Nanobody variants against an SPP1-family phage head-tail adaptor

Target, a putative phage head-tail adaptor of the SPP1 family: MKKIGGNIDAVLQTRDGFTRNEIGEKIINWKDTAYLKGYIDYSTGESQYTNYDRKLQESTHVFTCDYCKDADIEAENARLIVKGKRYDVILIDNPMELNYQLEIFLKYSGVQRNGK

Starting nanobody, numbered sequentially along the chain: EVQLVESGGGLVQPGGSLRLSCAASGFSFSSFLMGWFRQAPGQEREFVALITRAGSNKDYEDSAKGRFTISRDNAKNTVYLQMNSLKPEDTGVYFCAASRFPLLSGDEEEYWGQGTQVTVSS

The predicted pose of the binder on its target:
């Protein structure tokens, strides 16, 4: 089976507890869960899925990469970092459950600041 | 019926330029990634360039970077490859390809054109 490859590096991060700063604020700890290489594109008006899931319709971007077991997780508490930009993970899909590739649906949420 | 029809190949001198076109029909063009591959006699078909569905991400094999530009016009169901600063090693048959996923192991989601010949020679 040929690999997708790609020219965009991404880091999938998941929540790993929190710490409190000097004034008592919770600071979410994020851990690197997977290092991915793939392609990123804007979400189009044309869907390759037949359902009308409102979450998928609110995505701004889609990241496509080779299947990675560590990235085949529930989207809850997950984000993707691409070129210093932060994206909330809406859904991680494994098309037809074939373990060939992942499609990660994203909503842009800001610029990444050193771990935050 | 799915069709991918390449055009724009020909004979050029080293340093010259060509623009390949691939006209697509029979499928939802904007839902597919588009790519170009080339094959020289006695060689395996090799990746040249890929463009994502909306066109915001493009990828090239190393020797094509800075010389070739892939683009697409979803309103015209057409993908292009602008090839500049052509070299003799670019000689080969150039194939247009369409896929819902960048690389698939099956053929139900992958379509290929018949190819167009590019020859770079003095």
């Amino acid at each position: 089976m040929k690999k997708i490859g790609g020219n965009i590096d991404a880091v999938l991060q998941t929540r790993d507890g929190f710490t409190r700063n000097e004034i008592g604020e919770k600071i979410i700890n994020w851990k690197d869960t997977a290092y991915l290489k793939g392609y990123i594109d804007y979400s189009t008006g044309e869907s390759q899925y037949t359902n009308y899931d409102r979450k998928l319709q609110e995505s701004t971007h889609v990241f496509t990469c080779d299947y990675c077991k560590d990235a085949d997780i529930e989207a809850e508490n997950a984000r993707l970092i691409v070129k210093g930009k932060r994206y909330d993970v809406i859904l991680i899909d494994n098309p037809m459950e074939l373990n060939y590739q992942l499609e990660i649906f994203l909503k842009y949420s800001g610029v990444q600041r050193n771990g935050k | 019926e799915v069709q991918l029809v390449e055009s724009g190949g020909g004979l050029v001198q080293p340093g010259g330029s060509l623009r390949l076109s691939c006209a697509a029909s029979g499928f939802s063009f904007s839902s597919f990634l588009m790519g170009w591959f080339r094959q020289a006699p006695g060689q395996e078909r090799e990746f040249v360039a890929l463009i994502t569905r909306a066109g915001s991400n493009k990828d090239y094999e190393d020797s094509a970077k800075g010389r070739f530009t892939i683009s697409r016009d979803n309103a015209k169901n057409t993908v292009y490859l602008q090839m500049n600063s052509l070299k003799p090693e670019d000689t080969g048959v150039y194939f247009c390809a369409a896929s819902r996923f960048p690389l698939l192991s099956g053929d139900e989601e992958e379509y290929w054109g018949q190819g167009t010949q590019v020859t770079v020679s003095s």

All structures and outcomes here are computed rather than measured, so read every effect on binding as a prediction.

1. What does p.Ser56Ile do in the binder's CDR2 loop? Prediction: a loss against the starting sequence. Ser56 hydrogen bonds to target Asp41 through both backbone and side chain, and rests against target Tyr42. With isoleucine, the binder has no reliable modelled position. Losing the hydroxyl and adding a branched hydrocarbon probably suits this polar spot poorly. The start remains the parent sequence.

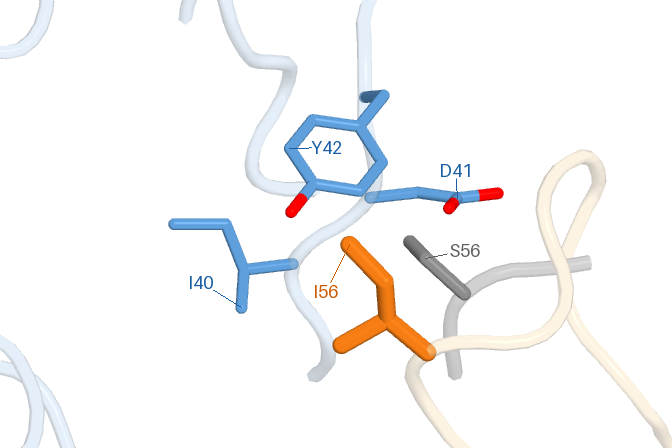
The p.Ser56Ile swap, with the old side chain in gray, the new one in orange and target Ile40, Asp41 and Tyr42 in blue. Here and below, any dashes link polar atoms that lie close in one sampled model; the discussion ignores those that don't recur across predictions.

2. How does p.Leu103Gly fare in CDR3? Prediction: a gain, and this candidate becomes the parent sequence. Leucine lies against target Lys2, Lys3 and Ile4. Glycine gives up that packing and makes a backbone hydrogen bond to target Gln101. Its small size and flexibility may let the main chain reach this new partner.

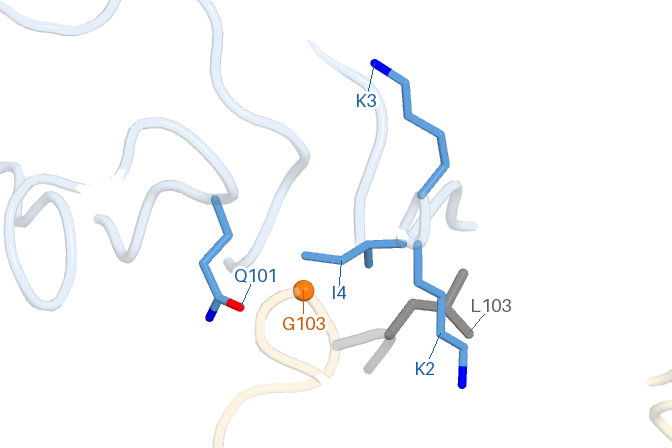
The p.Leu103Gly swap with target Lys2, Lys3, Ile4 and Gln101.

3. What follows from pairing p.Pro102Val with p.Leu104Val in CDR3? Prediction: a loss, so neither swap is kept. Val102 retains proline's contact with target Ile4 and adds target Tyr39. Where Leu104 reaches target Leu98 and Tyr100, the shorter valine meets only Tyr100. Hydrogen bonds from binder Asp59 to target Asn7 and from binder Gly103 to target Gln101 also disappear. Shorter reach or a looser loop could be responsible.

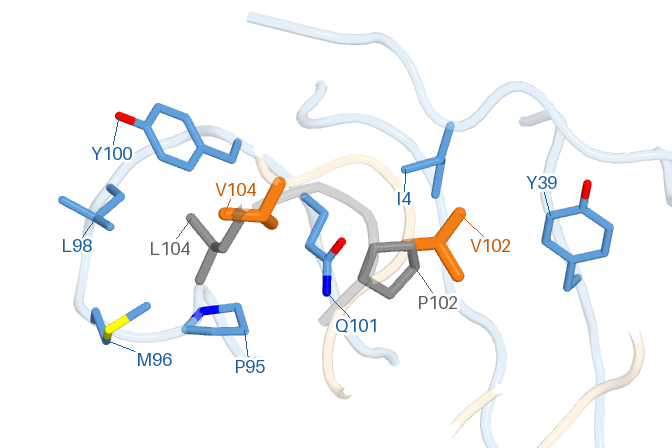
The p.Pro102Val and p.Leu104Val swaps among target residues including Ile4, Tyr39, Leu98 and Tyr100.

4. What happens with p.Ser56Thr in CDR2 and p.Leu104Arg in CDR3? Prediction: a large loss. In the parent sequence, Ser56 bonds to target Asp41 and Leu104 sits against target Leu98 and Tyr100. The candidate cannot be placed with confidence. Threonine keeps a hydroxyl but adds a methyl, while arginine brings charge to a greasy contact; this pair alone cannot separate their effects.

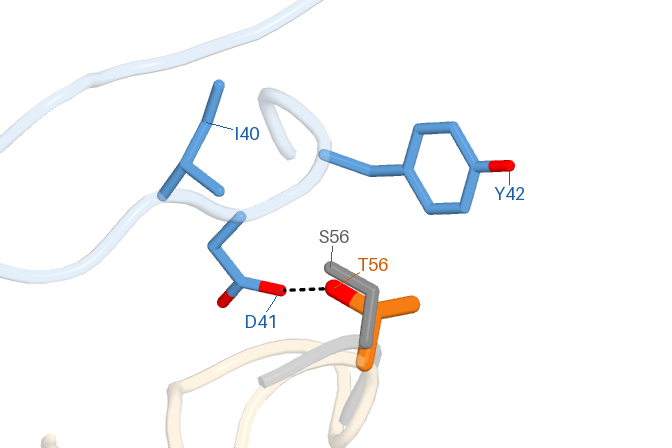
The p.Ser56Thr swap beside target Ile40, Asp41 and Tyr42.

5. How does the binder respond to p.Ala54Gly in CDR2? Prediction: the loss is large. Ala54 makes a backbone hydrogen bond to target Asp41 and touches target Tyr42, whereas the glycine candidate finds no convincing fit. Glycine could make the same backbone bond, so the likelier costs are the missing methyl and a floppier turn.

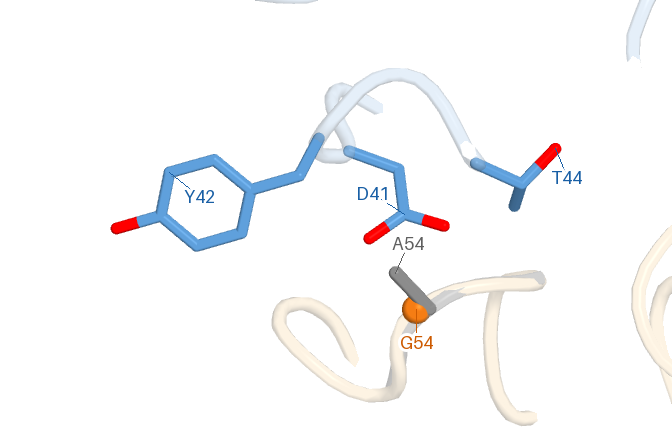
The p.Ala54Gly variant laid onto the parent's pose, with target Asp41, Tyr42 and Thr44.

6. What do p.Ser56Arg and p.Asp59Ala do together in CDR2? Prediction: they bring a large loss. The parent's Ser56 bonds to target Asp41, and its Asp59 both packs against and hydrogen bonds to target Asn7 and Tyr39. No dependable complex emerges for the candidate. Although opposite in charge to target Asp41, arginine may be too long here, and alanine cannot make aspartate's side-chain bonds. Either could matter.

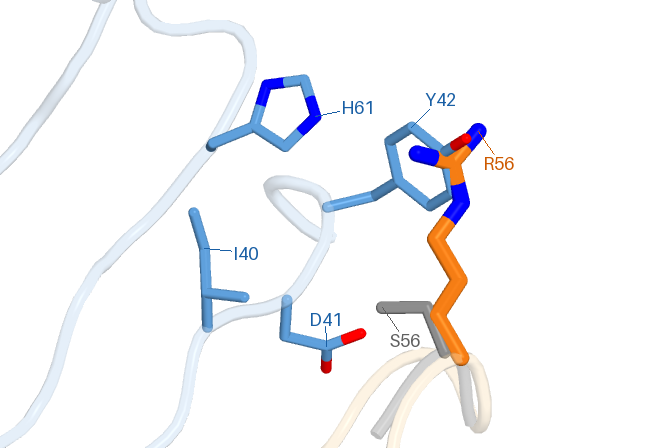
The p.Ser56Arg swap laid onto the parent's pose, with target Ile40, Asp41, Tyr42 and His61.

7. Where do p.Ser30Asn in CDR1 and p.Arg53Tyr in CDR2 leave the binder? Prediction: at a large loss. Ser30 only grazes target Thr44, while Arg53 forms a salt bridge with target Glu103 and a backbone hydrogen bond to target Asp41. The candidate's placement is uncertain. Neutral tyrosine cannot replace the salt bridge, a plausible cause, although neither swap is tested alone.

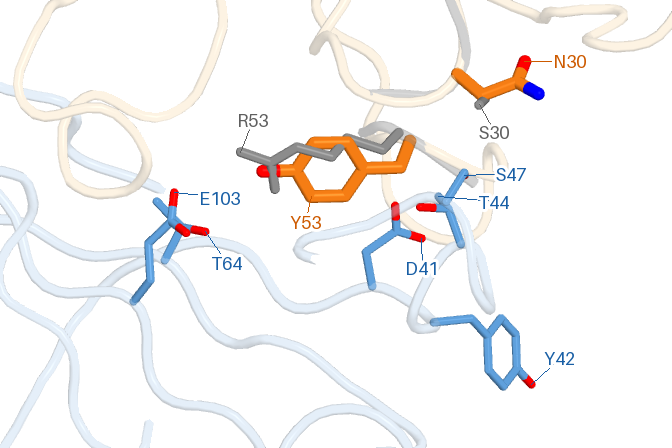
The p.Arg53Tyr and p.Ser30Asn swaps laid onto the parent's pose, with target residues including Asp41, Thr44 and Glu103.

8. What comes of p.Ser30His in CDR1 with p.Asp59Leu in CDR2? Prediction: a large loss results. The parent's Ser30 is marginal beside target Thr44, but its Asp59 hydrogen bonds to target Asn7 and Tyr39. The new residues have no trustworthy contacts to inspect. Leucine resembles aspartate in shape but lacks its oxygens, which may explain the result; a cost from histidine remains possible.

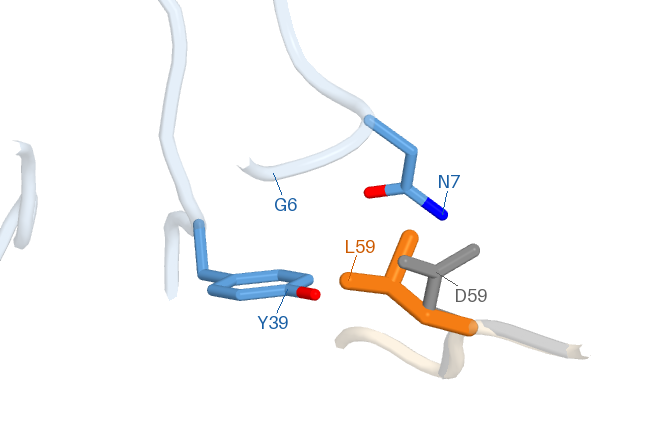
The p.Asp59Leu swap laid onto the parent's pose, with target Gly6, Asn7 and Tyr39.

9. What does p.Leu104Arg do by itself in CDR3? Prediction: a loss. Leucine's packing against target Leu98 and Tyr100 gives way to glancing contact with target Lys3, Ile4 and Tyr39. Binder Pro102 picks up target Tyr39 and Thr64, but binder Thr52 leaves that tyrosine, and binder Gly103 loses its bond to target Gln101. The hydrophobic patch seems a poor home for a charge. Candidate 4 falls further, suggesting that p.Ser56Thr adds its own cost there.

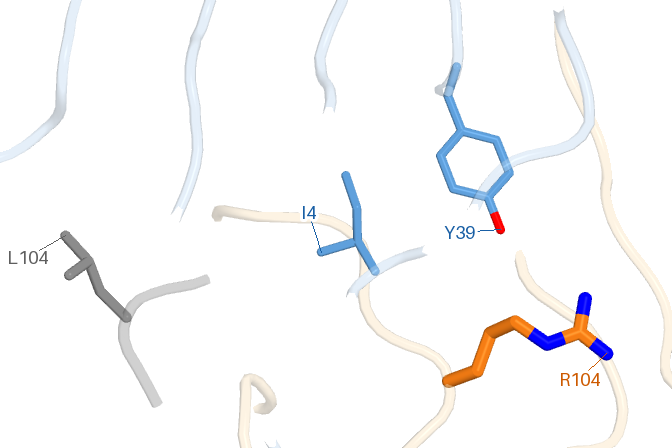
The p.Leu104Arg swap with target Ile4 and Tyr39, the old binder laid onto the new pose.

10. How does p.Asn57Ser fare in CDR2? Prediction: this candidate shows a large loss. Asn57 hydrogen bonds to target Asn7 and the backbone of target Ile40, while nestling against target Ile8 and Tyr39. With serine, the binding arrangement is unresolved. A short hydroxyl side chain probably cannot span the partners that the amide joins.

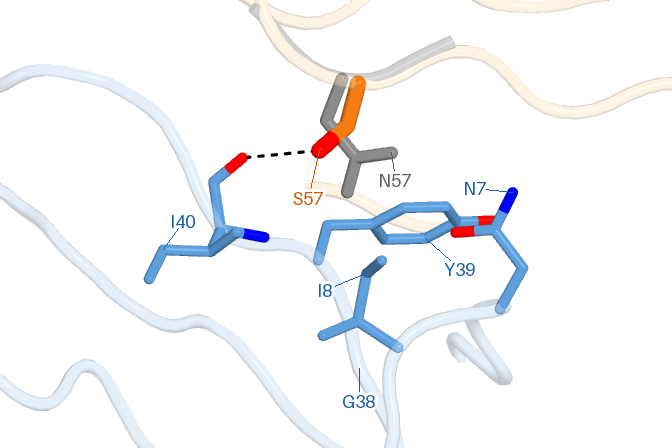
The p.Asn57Ser swap with target Asn7, Ile8, Gly38, Tyr39 and Ile40.

11. What is the effect of p.Leu50Arg with p.Ser56Arg in CDR2? Prediction: a large loss, leaving candidate 2 as the parent sequence. Leu50 leans on target Tyr39, and Ser56 sits by target Asp41 and Tyr42. With both arginines, no credible docking emerges. Long, charged side chains may crowd this surface, though the share of each is unknown.

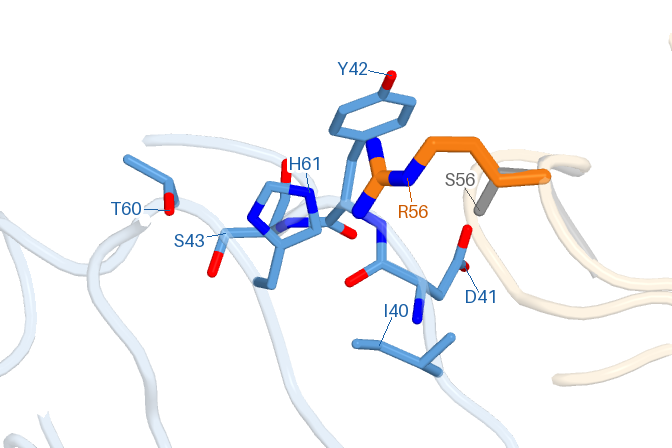
The p.Ser56Arg swap laid onto the parent's pose, with target residues including Asp41, Tyr42, Thr60 and His61.

12. What happens with p.Leu33Phe in CDR1 and p.Leu104Pro in CDR3? Prediction: a gain, and both enter the parent sequence. Leu33 has no lasting target contact, whereas Phe33 reaches target Tyr39. Pro104 trades target Leu98 and Tyr100 for target Ile4, and binder Gly103 loses its bond to target Gln101. The new aromatic packing may outweigh what is given up, but proline's stiffening of the loop could also contribute.

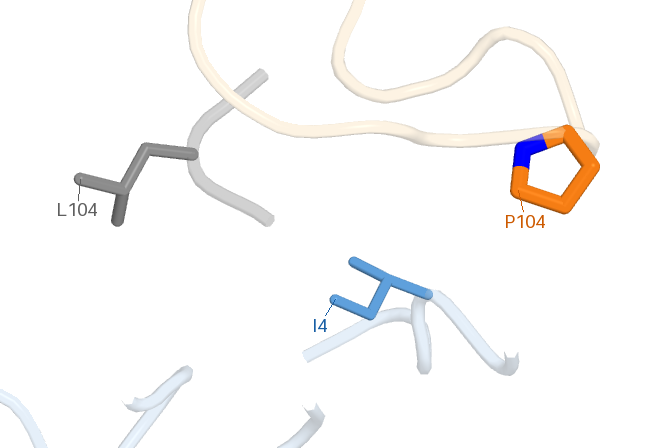
The p.Leu104Pro swap with target Ile4, the old binder laid onto the new pose.

13. What do p.Ser28Thr in CDR1 and p.Glu110Asp in CDR3 do? Prediction: essentially no change, so the parent sequence stands. Neither position holds a consistent contact with the target before or after. Both swaps also preserve the side chain's character, a small hydroxyl and an acid respectively, which fits the neutral result.

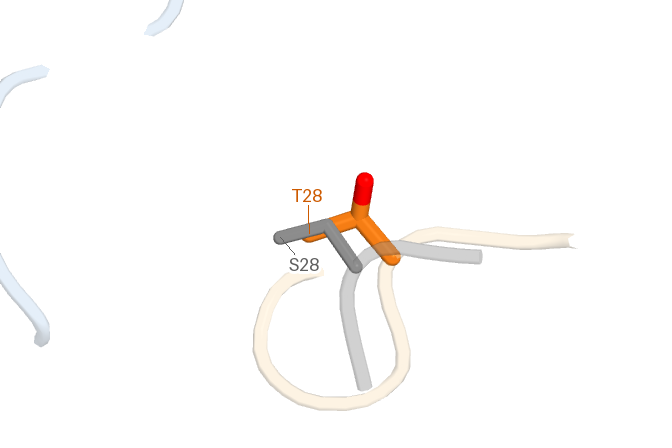
The p.Ser28Thr swap, with no target residue near enough to draw.

14. How does CDR3 respond to p.Pro104Leu with p.Ser105Pro? Prediction: the pair yields a gain and is carried forward. Pro104 touches target Ile4 and Ser105 touches target Lys2. After the swaps, Leu104 lies against target Met96, Leu98 and Tyr100, with Pro105 also on that tyrosine. Binder Phe101 adds target Gln48 and Met96, and binder Gly103 regains its bond to target Gln101. Together the swaps appear to seat the loop on the hydrophobic patch, leucine perhaps supplying reach and proline rigidity.

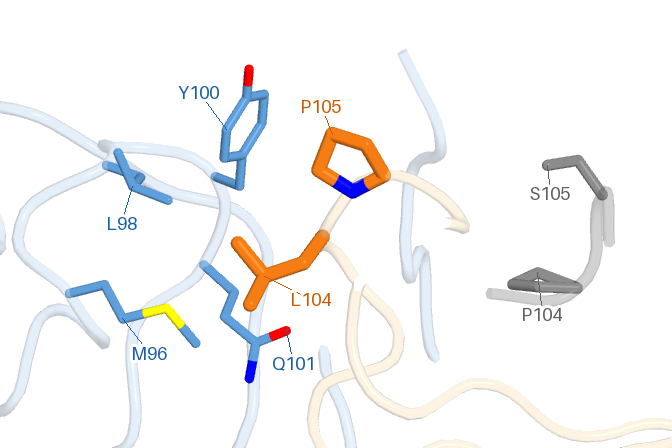
The p.Pro104Leu and p.Ser105Pro swaps with target Met96, Leu98, Tyr100 and Gln101, the old binder laid onto the new pose.

15. What follows from p.Leu50Trp in CDR2 and p.Phe101Gln in CDR3? Prediction: a large loss. Despite its size, Trp50 only brushes target Tyr39, against which leucine packs. Phe101 contacts target Gln48, Pro95, Met96 and Gln101; its replacement instead hydrogen bonds to target Tyr49. Binder Leu104 gains target Gln101 but loses target Leu98, binder Phe33 parts from target Thr64, and binder Gly103 loses its backbone bond. The new polar contact apparently cannot offset the disruption from the pair.

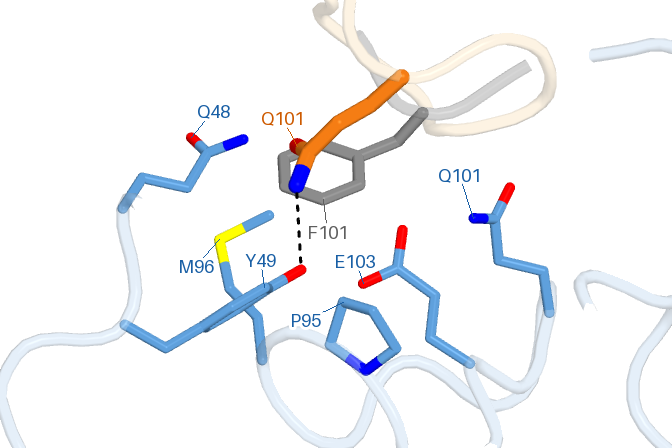
The p.Phe101Gln swap with target Gln48, Tyr49, Pro95, Met96, Gln101 and Glu103.

16. How do p.Thr52Asp in CDR2 and p.Gly103Ala in CDR3 fare? Prediction: the loss is large. Thr52 touches target Tyr39 and hydrogen bonds to target Asp41, while the Gly103 backbone bonds to target Gln101. The candidate settles into no clear orientation. Aspartate might repel target Asp41, and alanine might restrict CDR3. The starting binder docks even with leucine at 103, which makes aspartate the stronger suspect without isolating it.

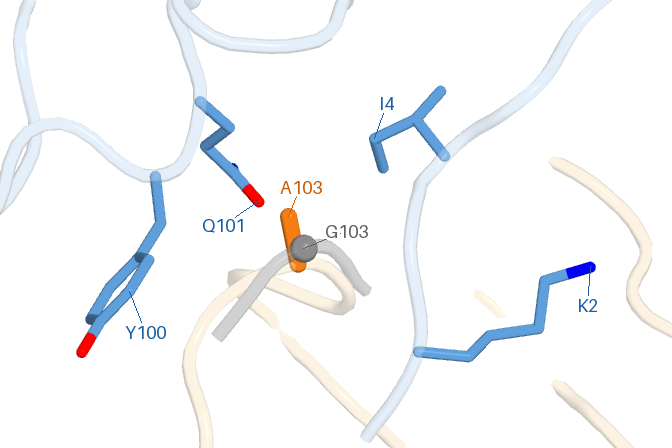
The p.Gly103Ala swap with target Lys2, Ile4, Tyr100 and Gln101.

17. What comes of p.Thr52Val with p.Asp59Ser in CDR2? Prediction: together they give a large loss. The parent's Thr52 bonds to target Asp41 and its Asp59 to target Asn7 and Tyr39; the candidate's complex is too uncertain to read. Valine copies threonine's shape without the hydroxyl, and serine lacks aspartate's reach and charge. Either may weaken the hydrogen-bond network.

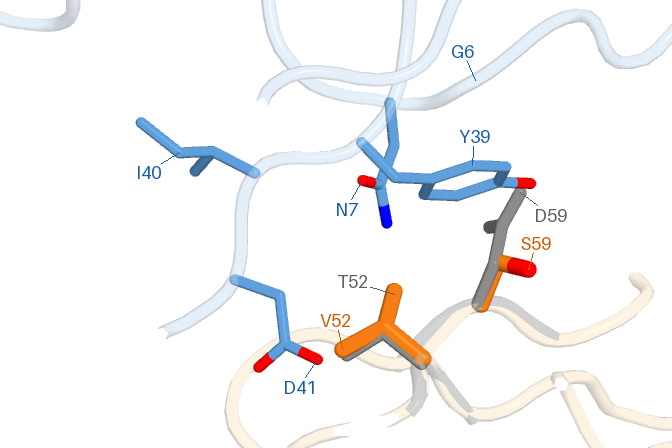
The p.Asp59Ser and p.Thr52Val swaps laid onto the parent's pose, with target Gly6, Asn7, Tyr39, Ile40 and Asp41.

18. What is the effect of p.Ser31Thr in CDR1 and p.Asn57Gln in CDR2? Prediction: a large loss, and the parent sequence stays. Ser31 hydrogen bonds to target Glu46, which threonine merely rests against. Gln57 keeps asparagine's packing with target Ile8 and Tyr39 but drops its bonds to target Asn7 and the Ile40 backbone. Binder Ser56 picks up that backbone, yet binder Asp59 loses its bond to target Asn7, binder Gly103 its bond to target Gln101, and binder Phe101 its contact with target Gln48. Alongside candidate 10, this suggests that side-chain length matters at 57, although p.Ser31Thr may share the cost.

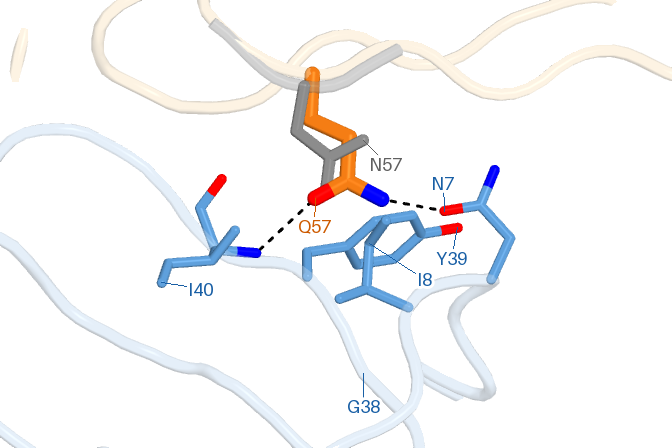
The p.Asn57Gln swap with target Asn7, Ile8, Gly38, Tyr39 and Ile40.

The best design overall is candidate 14, a large predicted gain over the start, with an interface modelled at moderate confidence. It carries p.Leu33Phe, p.Leu103Gly and p.Ser105Pro, with position 104 back at leucine.

Final sequence: EVQLVESGGGLVQPGGSLRLSCAASGFSFSSFFMGWFRQAPGQEREFVALITRAGSNKDYEDSAKGRFTISRDNAKNTVYLQMNSLKPEDTGVYFCAASRFPGLPGDEEEYWGQGTQVTVSS

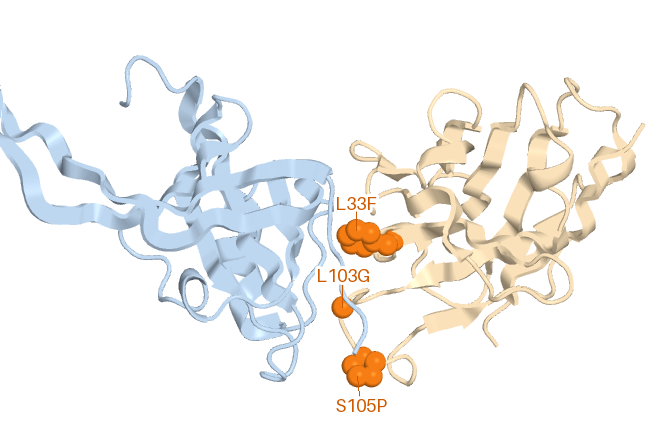
The whole final complex, with the target in pale blue, the binder in pale orange and the side chains that differ from the start as orange spheres.

What does this target want from a binder? The predictions favor a closely fitted CDR2 along the target strand from Tyr39 to Tyr42. Around target Asp41, that means small hydroxyl side chains at binder Thr52 and Ser56, with Ala54 in the turn. Binder Arg53 supplies a positive charge for target Glu103, and the amide of binder Asn57 and acid of binder Asp59 engage target Asn7 and nearby residues. Single swaps support the choices at 54, 56 and 57; the others rest on paired swaps.

Beside this network, the predictions favor hydrophobic packing: binder Phe33 and Leu50 on target Tyr39, binder Pro102 on target Ile4, and binder Phe101, Leu104 and Pro105 across the target patch from Pro95 to Tyr100. Glycine at binder position 103 allows a backbone bond to target Gln101. In the final model, binder Ser28, Ser30 and Ser31 also hydrogen bond to target Glu46, though their individual worth is untested.

The predictions argue against extra bulk at binder position 56, glycine at 54, a shorter or longer side chain at 57 and arginine at 104. Less directly, they also disfavor removing the polar groups at 52 and 59, the charge at 53 or the aromatic ring at 101.